Biochemist: The target is an IS200/IS605 family transposase from Balneolaceae: MEKTYSRIYIHFFFGTKNSQKLIKPEIEKRLWSYIGAIGKRMGVKPIAIGGHQDHLHLLLSVPPNLSVSFIMQKLKASSSKWMNDTFYQQPRKFRWQPGYYAFSVGYSQKQRVVDYIRNQKQRHKTISFEEECRMFLDRHQVELKKTQPVKMVEKTKTGT

The starting design is a 64-residue minibinder: MEEEREELLEKLKDRAHEIAEEKGISGLAEYYIEIKNSKELSKEEKLQLFDAIKAQTHMLKEEQ

A model of the two together, with the target as the first chain:
């Protein structure tokens, strides 16, 4: 039998709906723990999870049999439900933004992305999540549709 | 040290995943009690482990 060898790292990030600052300091490590455990159960290896207030970053080792879109749909749906069940029951106001960012990461860059994710609180003392997203789009040379608002183009653009 | 505690916590979260694989929901319930009664874990560490156990349980229930 031929053996499949893969090492696929993907850096994901996405924000809360309407940039609501619902990921409070006392909540965030619990949310990371919950998301990490969901990922492990799916066969996805969470390498780093971090974020600040209105967004999160994930560096995931992705098995070859799962699509990016399936992973994001499952992690976002499960964590949104858990956030509402645990912290926002009345009203159930926690939602993620539609869509997400996903960028491949080479093995030699893995640790740099880990360090970046671990430094989210310091980084966001001076820049917003929106500014961070624009920097990533520019760095990866992602062209945006000119007839759509940037946030609307990002809704499902990286779903494939 | 914080790094040593973080490594311990990750090992305990990995154990939750292993227990889910080997023993299912009943094993996770026993593990929850072990974590709850631990005198070596802080409140914040326990809460993170409870969250990991809940996620494993949720996923197992969806697999039924």
């Amino acid at each position: 039998m031929e053996k499949t060898y893969s090492r696929i790292y993907i850096h994901f990030f996405f924000g809360t709906k309407n940039s609501q600052k619902l990921i409070k300091p006392e909540i965030e490590k619990r949310l990371w723990s919950y998301i990490g455990a969901i990922g492990k159960r799916m066969g996805v290896k969470p390498i780093a999870i971090g974020g600040h207030q209105d967004h999160l970053h994930l560096l995931l080792s992705v098995p070859p049999n799962l699509s990016v879109s399936f992973i994001m749909q499952k992690l976002k749906a499960s964590s949104s439900k858990w956030m509402n069940d645990t912290f926002y029951q009345q009203p159930r106001k926690f939602r993620w933004q539609p869509g997400y960012y996903a960028f491949s990461v080479g093995y030699s860059q893995k640790q740099r992305v880990v360090d970046y994710i671990r430094n989210q609180k310091q980084r966001h003392k001076t820049i917003s999540f929106e500014e961070e997203c624009r920097m990533f789009l520019d760095r990866h040379q992602v062209e945006l549709k000119k007839t759509q608002p940037v946030k609307m183009v990002e809704k499902t653009k990286t779903g494939t | 040290m914080e790094e040593e505690r973080e490594e311990l916590l990750e090992k305990l979260k990995d154990r939750a995943h292993e227990i889910a694989e080997e023993k299912g929901i009943s094993g996770l319930a026993e593990y929850y009690i072990e974590i709850k009664n631990s005198k070596e874990l802080s409140k914040e560490e326990k809460l993170q482990l409870f969250d990991a156990i809940k996620a494993q349980t949720h996923m197992l229930k969806e697999e039924q």

Where do they meet?

Structural biologist: On a helical target surface combining basic K29, R30, K40, R41 and K74 with S33, Y34, A37, I38, M42 and W82. The binder approaches with helices 1 and 3. All structures and outcomes here are predictions, with no measured affinities behind them. Each round modifies the template, meaning the best design so far.

Biochemist: What does E21->D do in binder helix 1?

Structural biologist: Predicted binding is reduced. E21 only grazes target R41, whereas the shorter aspartate forms a salt bridge with it. That looks favorable, so the contacts leave the loss unexplained.

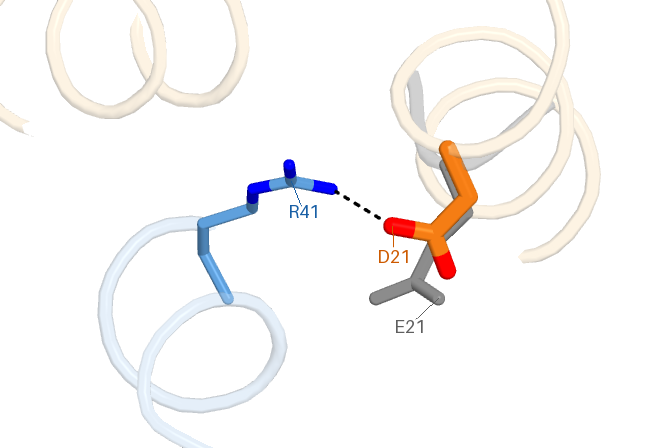
E21->D beside target R41, with the old side chain gray, the new one orange and target residues blue. Only one of the repeated predictions is pictured each time, with dashes for its possible hydrogen bonds; the text follows the consensus of the predictions, so the two can differ.

Biochemist: And E21->K/D51->E/Q56->I?

Structural biologist: The combination is expected to hurt. In helix 3, E51 keeps the aspartate's contacts with target R30 and W82 and adds a hydrogen bond to W82. But K21 finds no stable partner, I56 touches the target only lightly, and binder E10 loses its salt bridge to target K40.

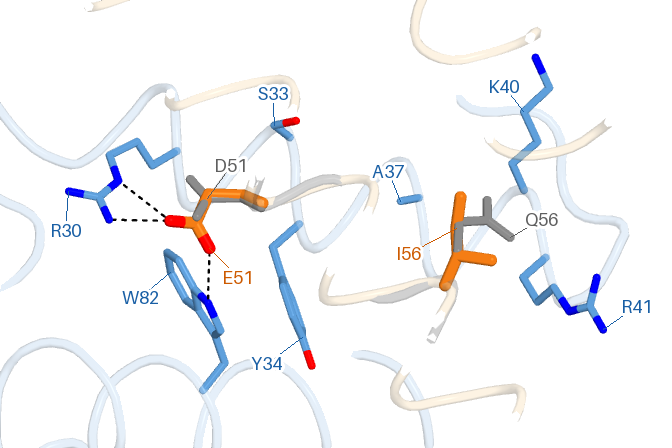
D51->E and Q56->I near target R30, A37, R41 and W82.

Biochemist: What about Q48->H/E62->Q in helix 3?

Structural biologist: Predicted binding is sharply reduced, and no reliable pose emerges. Q48 normally rests against target K29 and S33, with a backbone hydrogen bond to S33, while E62 pairs with target K74. Losing either the flexible amide or the charge could be responsible.

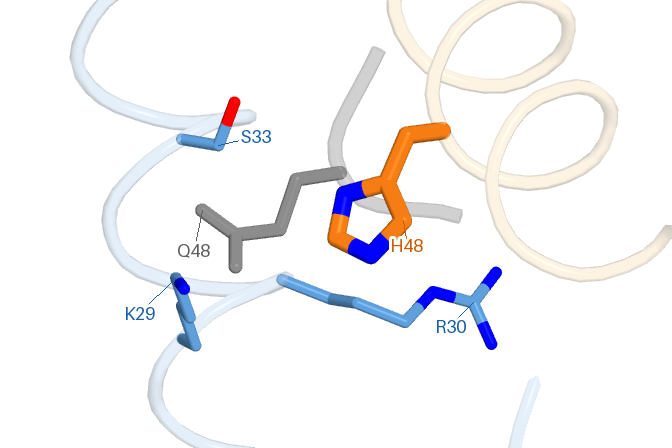
Q48->H near target K29, R30 and S33.

Biochemist: How does A52->S/K54->N fare, midway along that helix?

Structural biologist: It is predicted to be helpful and becomes the template. S52 brushes target S33 and A37 as alanine does, and N54 has less contact with target Y34 than lysine. Binder K13 and Q48 make new hydrogen bonds to S33, replacing the backbone one, and Q56 settles against target R41. Removing a positive charge may suit this basic surface, though neither change is tested alone.

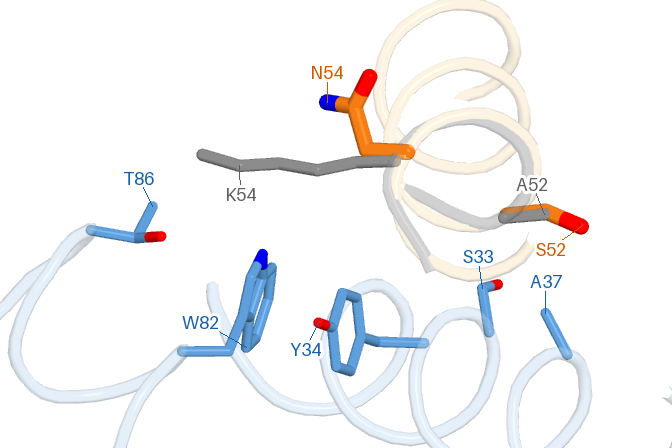
A52->S/K54->N near target S33, Y34, A37 and W82.

Biochemist: What happens with D51->E/L60->V?

Structural biologist: Predicted binding is reduced. E51 again adds a hydrogen bond to target W82, but valine hardly reaches target R41, which leucine lies against. The lost packing may outweigh the new bond, although E51 could itself be costly.

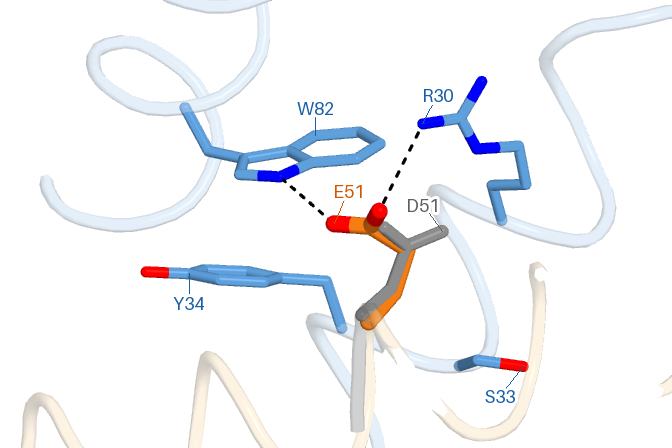
D51->E near target R30, Y34 and W82.

Biochemist: And Q48->D alone?

Structural biologist: That is expected to hurt badly. Glutamine packs against target K29 and R30 and hydrogen-bonds to S33; aspartate merely skims S33. The pose shifts, and despite new contacts from binder Q56 and H58, the K13 bond to S33 and some L47 and D51 packing disappear. Glutamine's reach and neutral amide probably help seat this end of the helix.

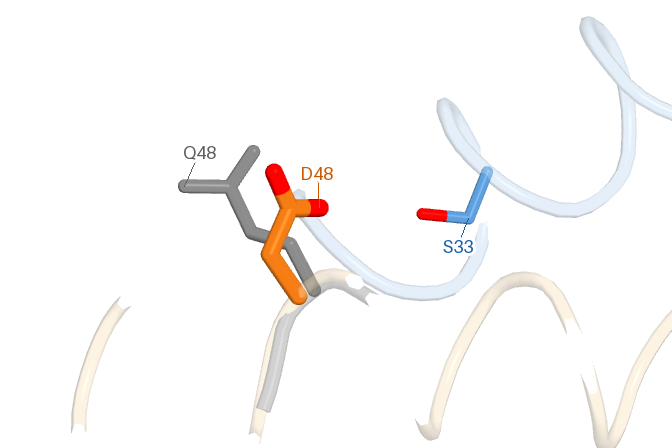
Q48->D beside target S33, with the old binder laid onto the new pose.

Biochemist: What about Q48->W/E62->Q?

Structural biologist: The pair is predicted to be very harmful. Tryptophan still contacts target K29 but gives up R30 and the S33 hydrogen bond. At the helix's other end, the salt bridge to target K74 becomes a hydrogen bond. New bonds from binder N54 and H58 apparently cannot compensate.

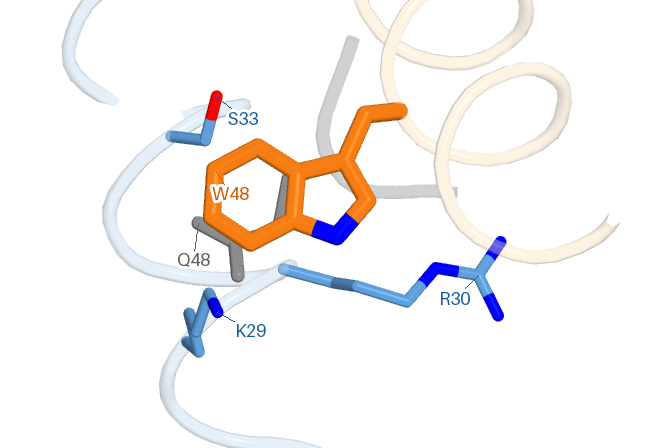
Q48->W near target K29, R30 and S33.

Biochemist: How about S52->G/E63->N?

Structural biologist: Predicted binding is greatly reduced. Position 52 keeps its light contact with target S33 and A37, but neutral N63 loses the salt bridge to target R41. Binder H17 and L60 also stop packing there. A weakened hold on R41 is plausible, though glycine may also loosen the helix.

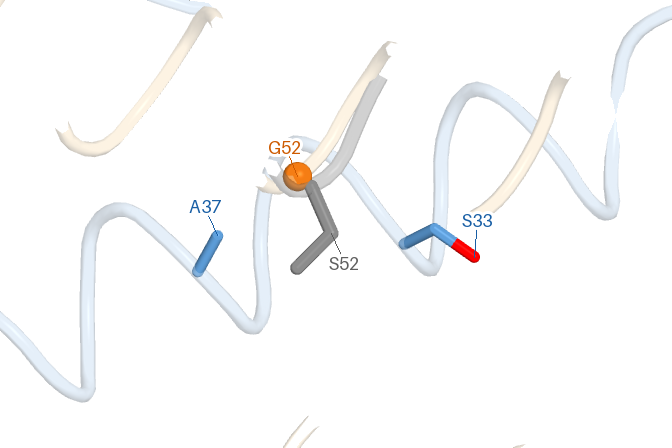
S52->G near target S33 and A37.

Biochemist: What does A55->G do?

Structural biologist: Predicted binding is improved, and this becomes the template. Alanine presses against target Y34, A37 and I38, while glycine only brushes them. Perhaps removing the methyl group lets the helices fit together more comfortably, but no new contact confirms that.

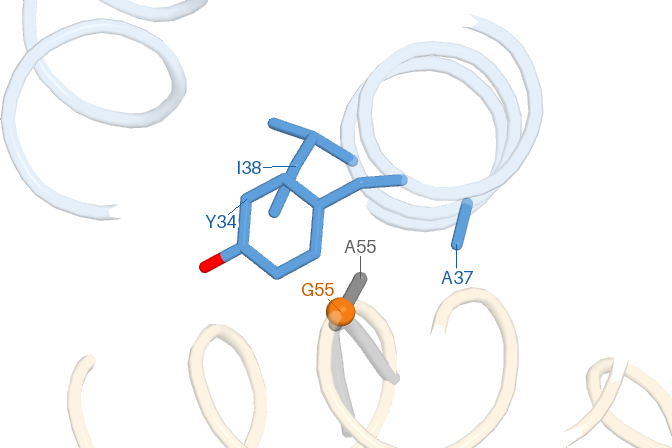
A55->G facing target Y34, A37 and I38.

Biochemist: And K13->E/H58->E/M59->L?

Structural biologist: Together they are expected to hurt severely, leaving no dependable pose. In the template, K13 in helix 1 hydrogen-bonds to target S33, H58 lies lightly against Y34, and M59 fits against I38, R41 and K74. Branched leucine may fit worse than flexible methionine, or the acids may be misplaced.

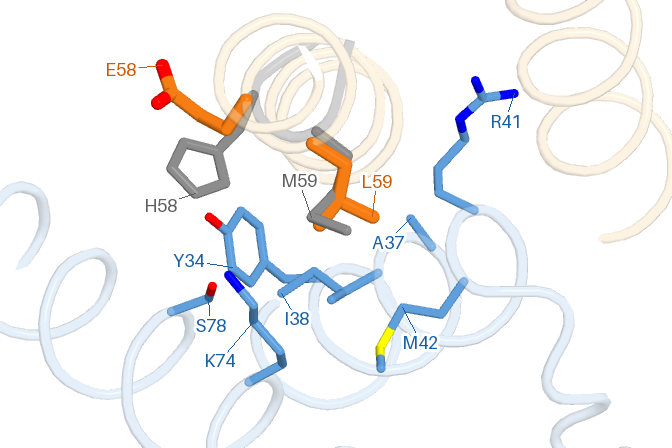
H58->E and M59->L near target Y34, I38, R41 and K74.

Biochemist: What comes of E21->F/L49->M/N54->Q?

Structural biologist: This set is expected to help, and the template takes all three. Q54 hydrogen-bonds to target W82, whereas asparagine only grazes Y34. Binder H58 now packs against and hydrogen-bonds to Y34, and K13 adds packing on target S33. F21 remains marginal to target R41, and neither residue at 49 has a steady contact. Glutamine's extra reach is a plausible explanation, but it is not isolated.

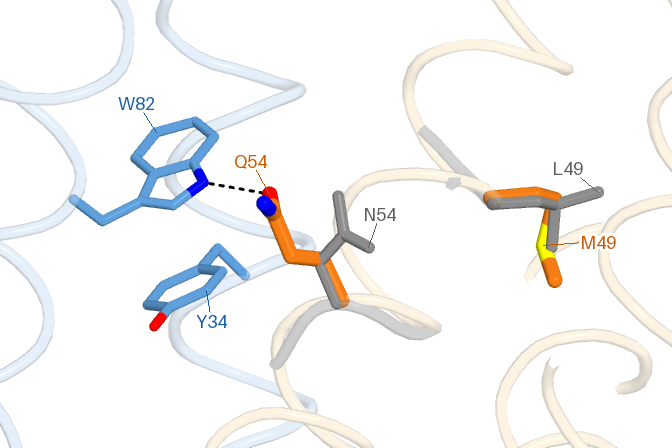
L49->M and N54->Q, with target Y34 and W82.

Biochemist: What about G55->A/L60->P?

Structural biologist: Predicted binding is drastically reduced, with no trustworthy pose. The methyl group returns opposite target Y34, A37 and I38, and proline replaces the leucine against R41. Earlier templates tolerate A55, so I suspect mainly proline, which disrupts helical backbone hydrogen bonding.

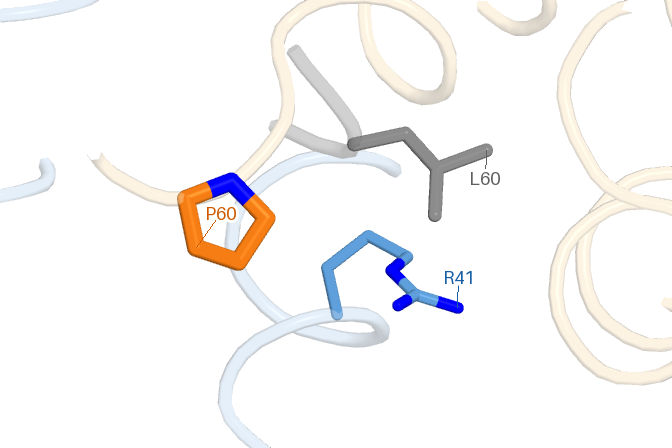
L60->P beside target R41, with the variant laid onto the template's pose.

Biochemist: And K13->R/A20->H/L60->F?

Structural biologist: They are predicted to be highly harmful, and the binder cannot be placed with confidence. All three enlarge a side chain: K13 meets target S33, while A20 in helix 1 skims R41 and L60 packs against it. Crowding is possible, but its source is unclear.

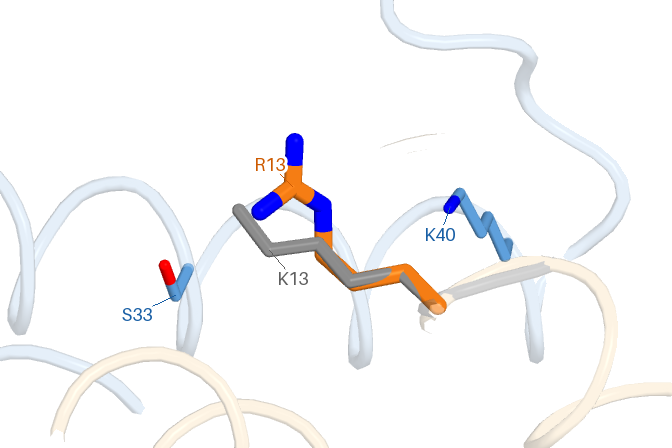
K13->R near target S33 and K40, with the variant laid onto the template's pose.

Biochemist: How does K13->R/D14->L/Q56->E fare?

Structural biologist: Predicted binding is again much reduced, without a reliable pose. Besides altering the contact with target S33, this removes the acid pairing with K40 and charges the residue lying against A37 and R41. Leucine cannot replace D14's salt bridge, which may be part of the cost.

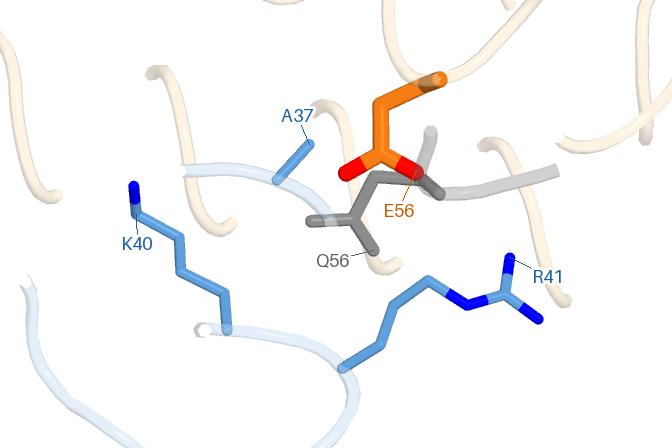
Q56->E near target A37, K40 and R41.

Biochemist: What about Q48->E/L60->V?

Structural biologist: Expect it to hurt considerably. Glutamate keeps glutamine's contact with target K29 but forms no salt bridge. Valine again falls short of target R41, and binder H17 and Q56 lose their packing there too. A nearby lysine evidently does not guarantee that an acid will pair with it.

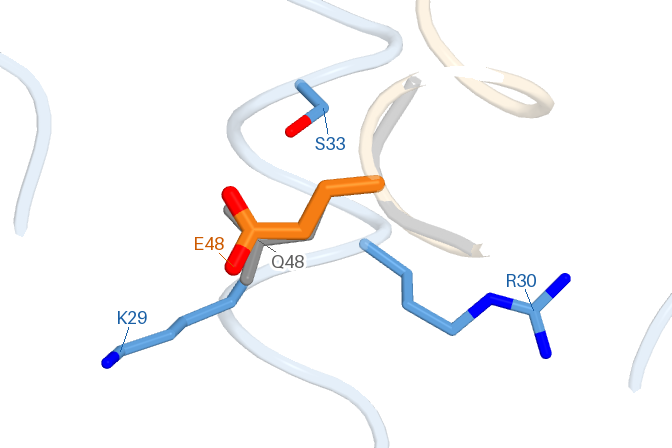
Q48->E near target K29, R30 and S33.

Biochemist: And A20->Y/Q56->H?

Structural biologist: These are predicted to be strongly harmful, with no convincing pose. Rings replace a small alanine beside target R41 and a flexible glutamine against A37 and R41. That space may be too tight for one or both.

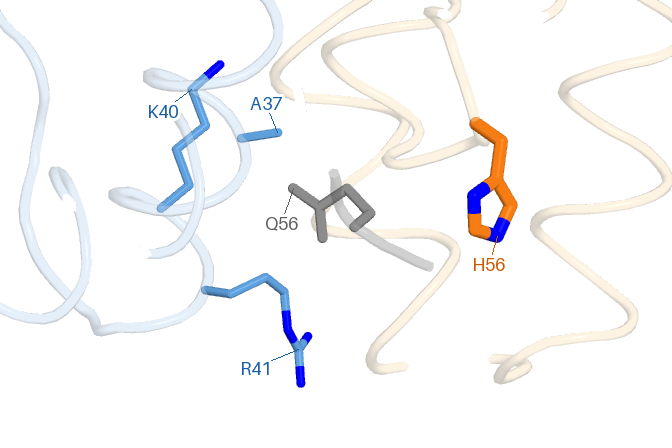
Q56->H near target A37, K40 and R41, with the variant laid onto the template's pose.

Biochemist: Which design is best overall?

Structural biologist: The one carrying E21->F/L49->M/A52->S/K54->Q/A55->G relative to the start. Its predicted binding is greatly improved, and its interface is modelled with confidence: MEEEREELLEKLKDRAHEIAFEKGISGLAEYYIEIKNSKELSKEEKLQMFDSIQGQTHMLKEEQ

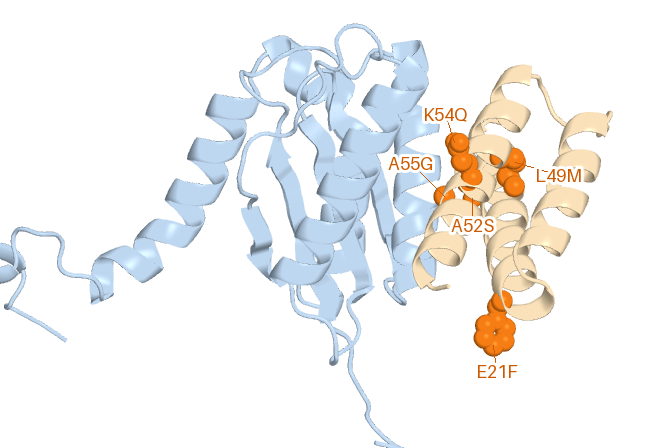
The final complex, with the target pale blue, the binder pale orange and side chains differing from the start as orange spheres.

Biochemist: So what does this target want from a binder?

Structural biologist: The predictions favor well-placed acids: binder E2 pairs with target K29, E10 and D14 with K40, D51 with R30, E62 with K74, and E63 with R41. Hydrophobic L47 packs against R30, M59 against I38, and L60 against R41, which H17 and Q56 also flank. Polar K13, Q54 and H58 hydrogen-bond to target S33, W82 and Y34 respectively.

The clearest preferences, from single changes, are glycine over alanine at binder position 55 and glutamine over aspartate at 48. With less certainty, since the changes come in groups, the predictions argue against other replacements at 48, rings at 20 or 56, replacing K13 or L60, and neutralizing D14, E62 or E63. An extra salt bridge or hydrogen bond does not by itself ensure better predicted binding.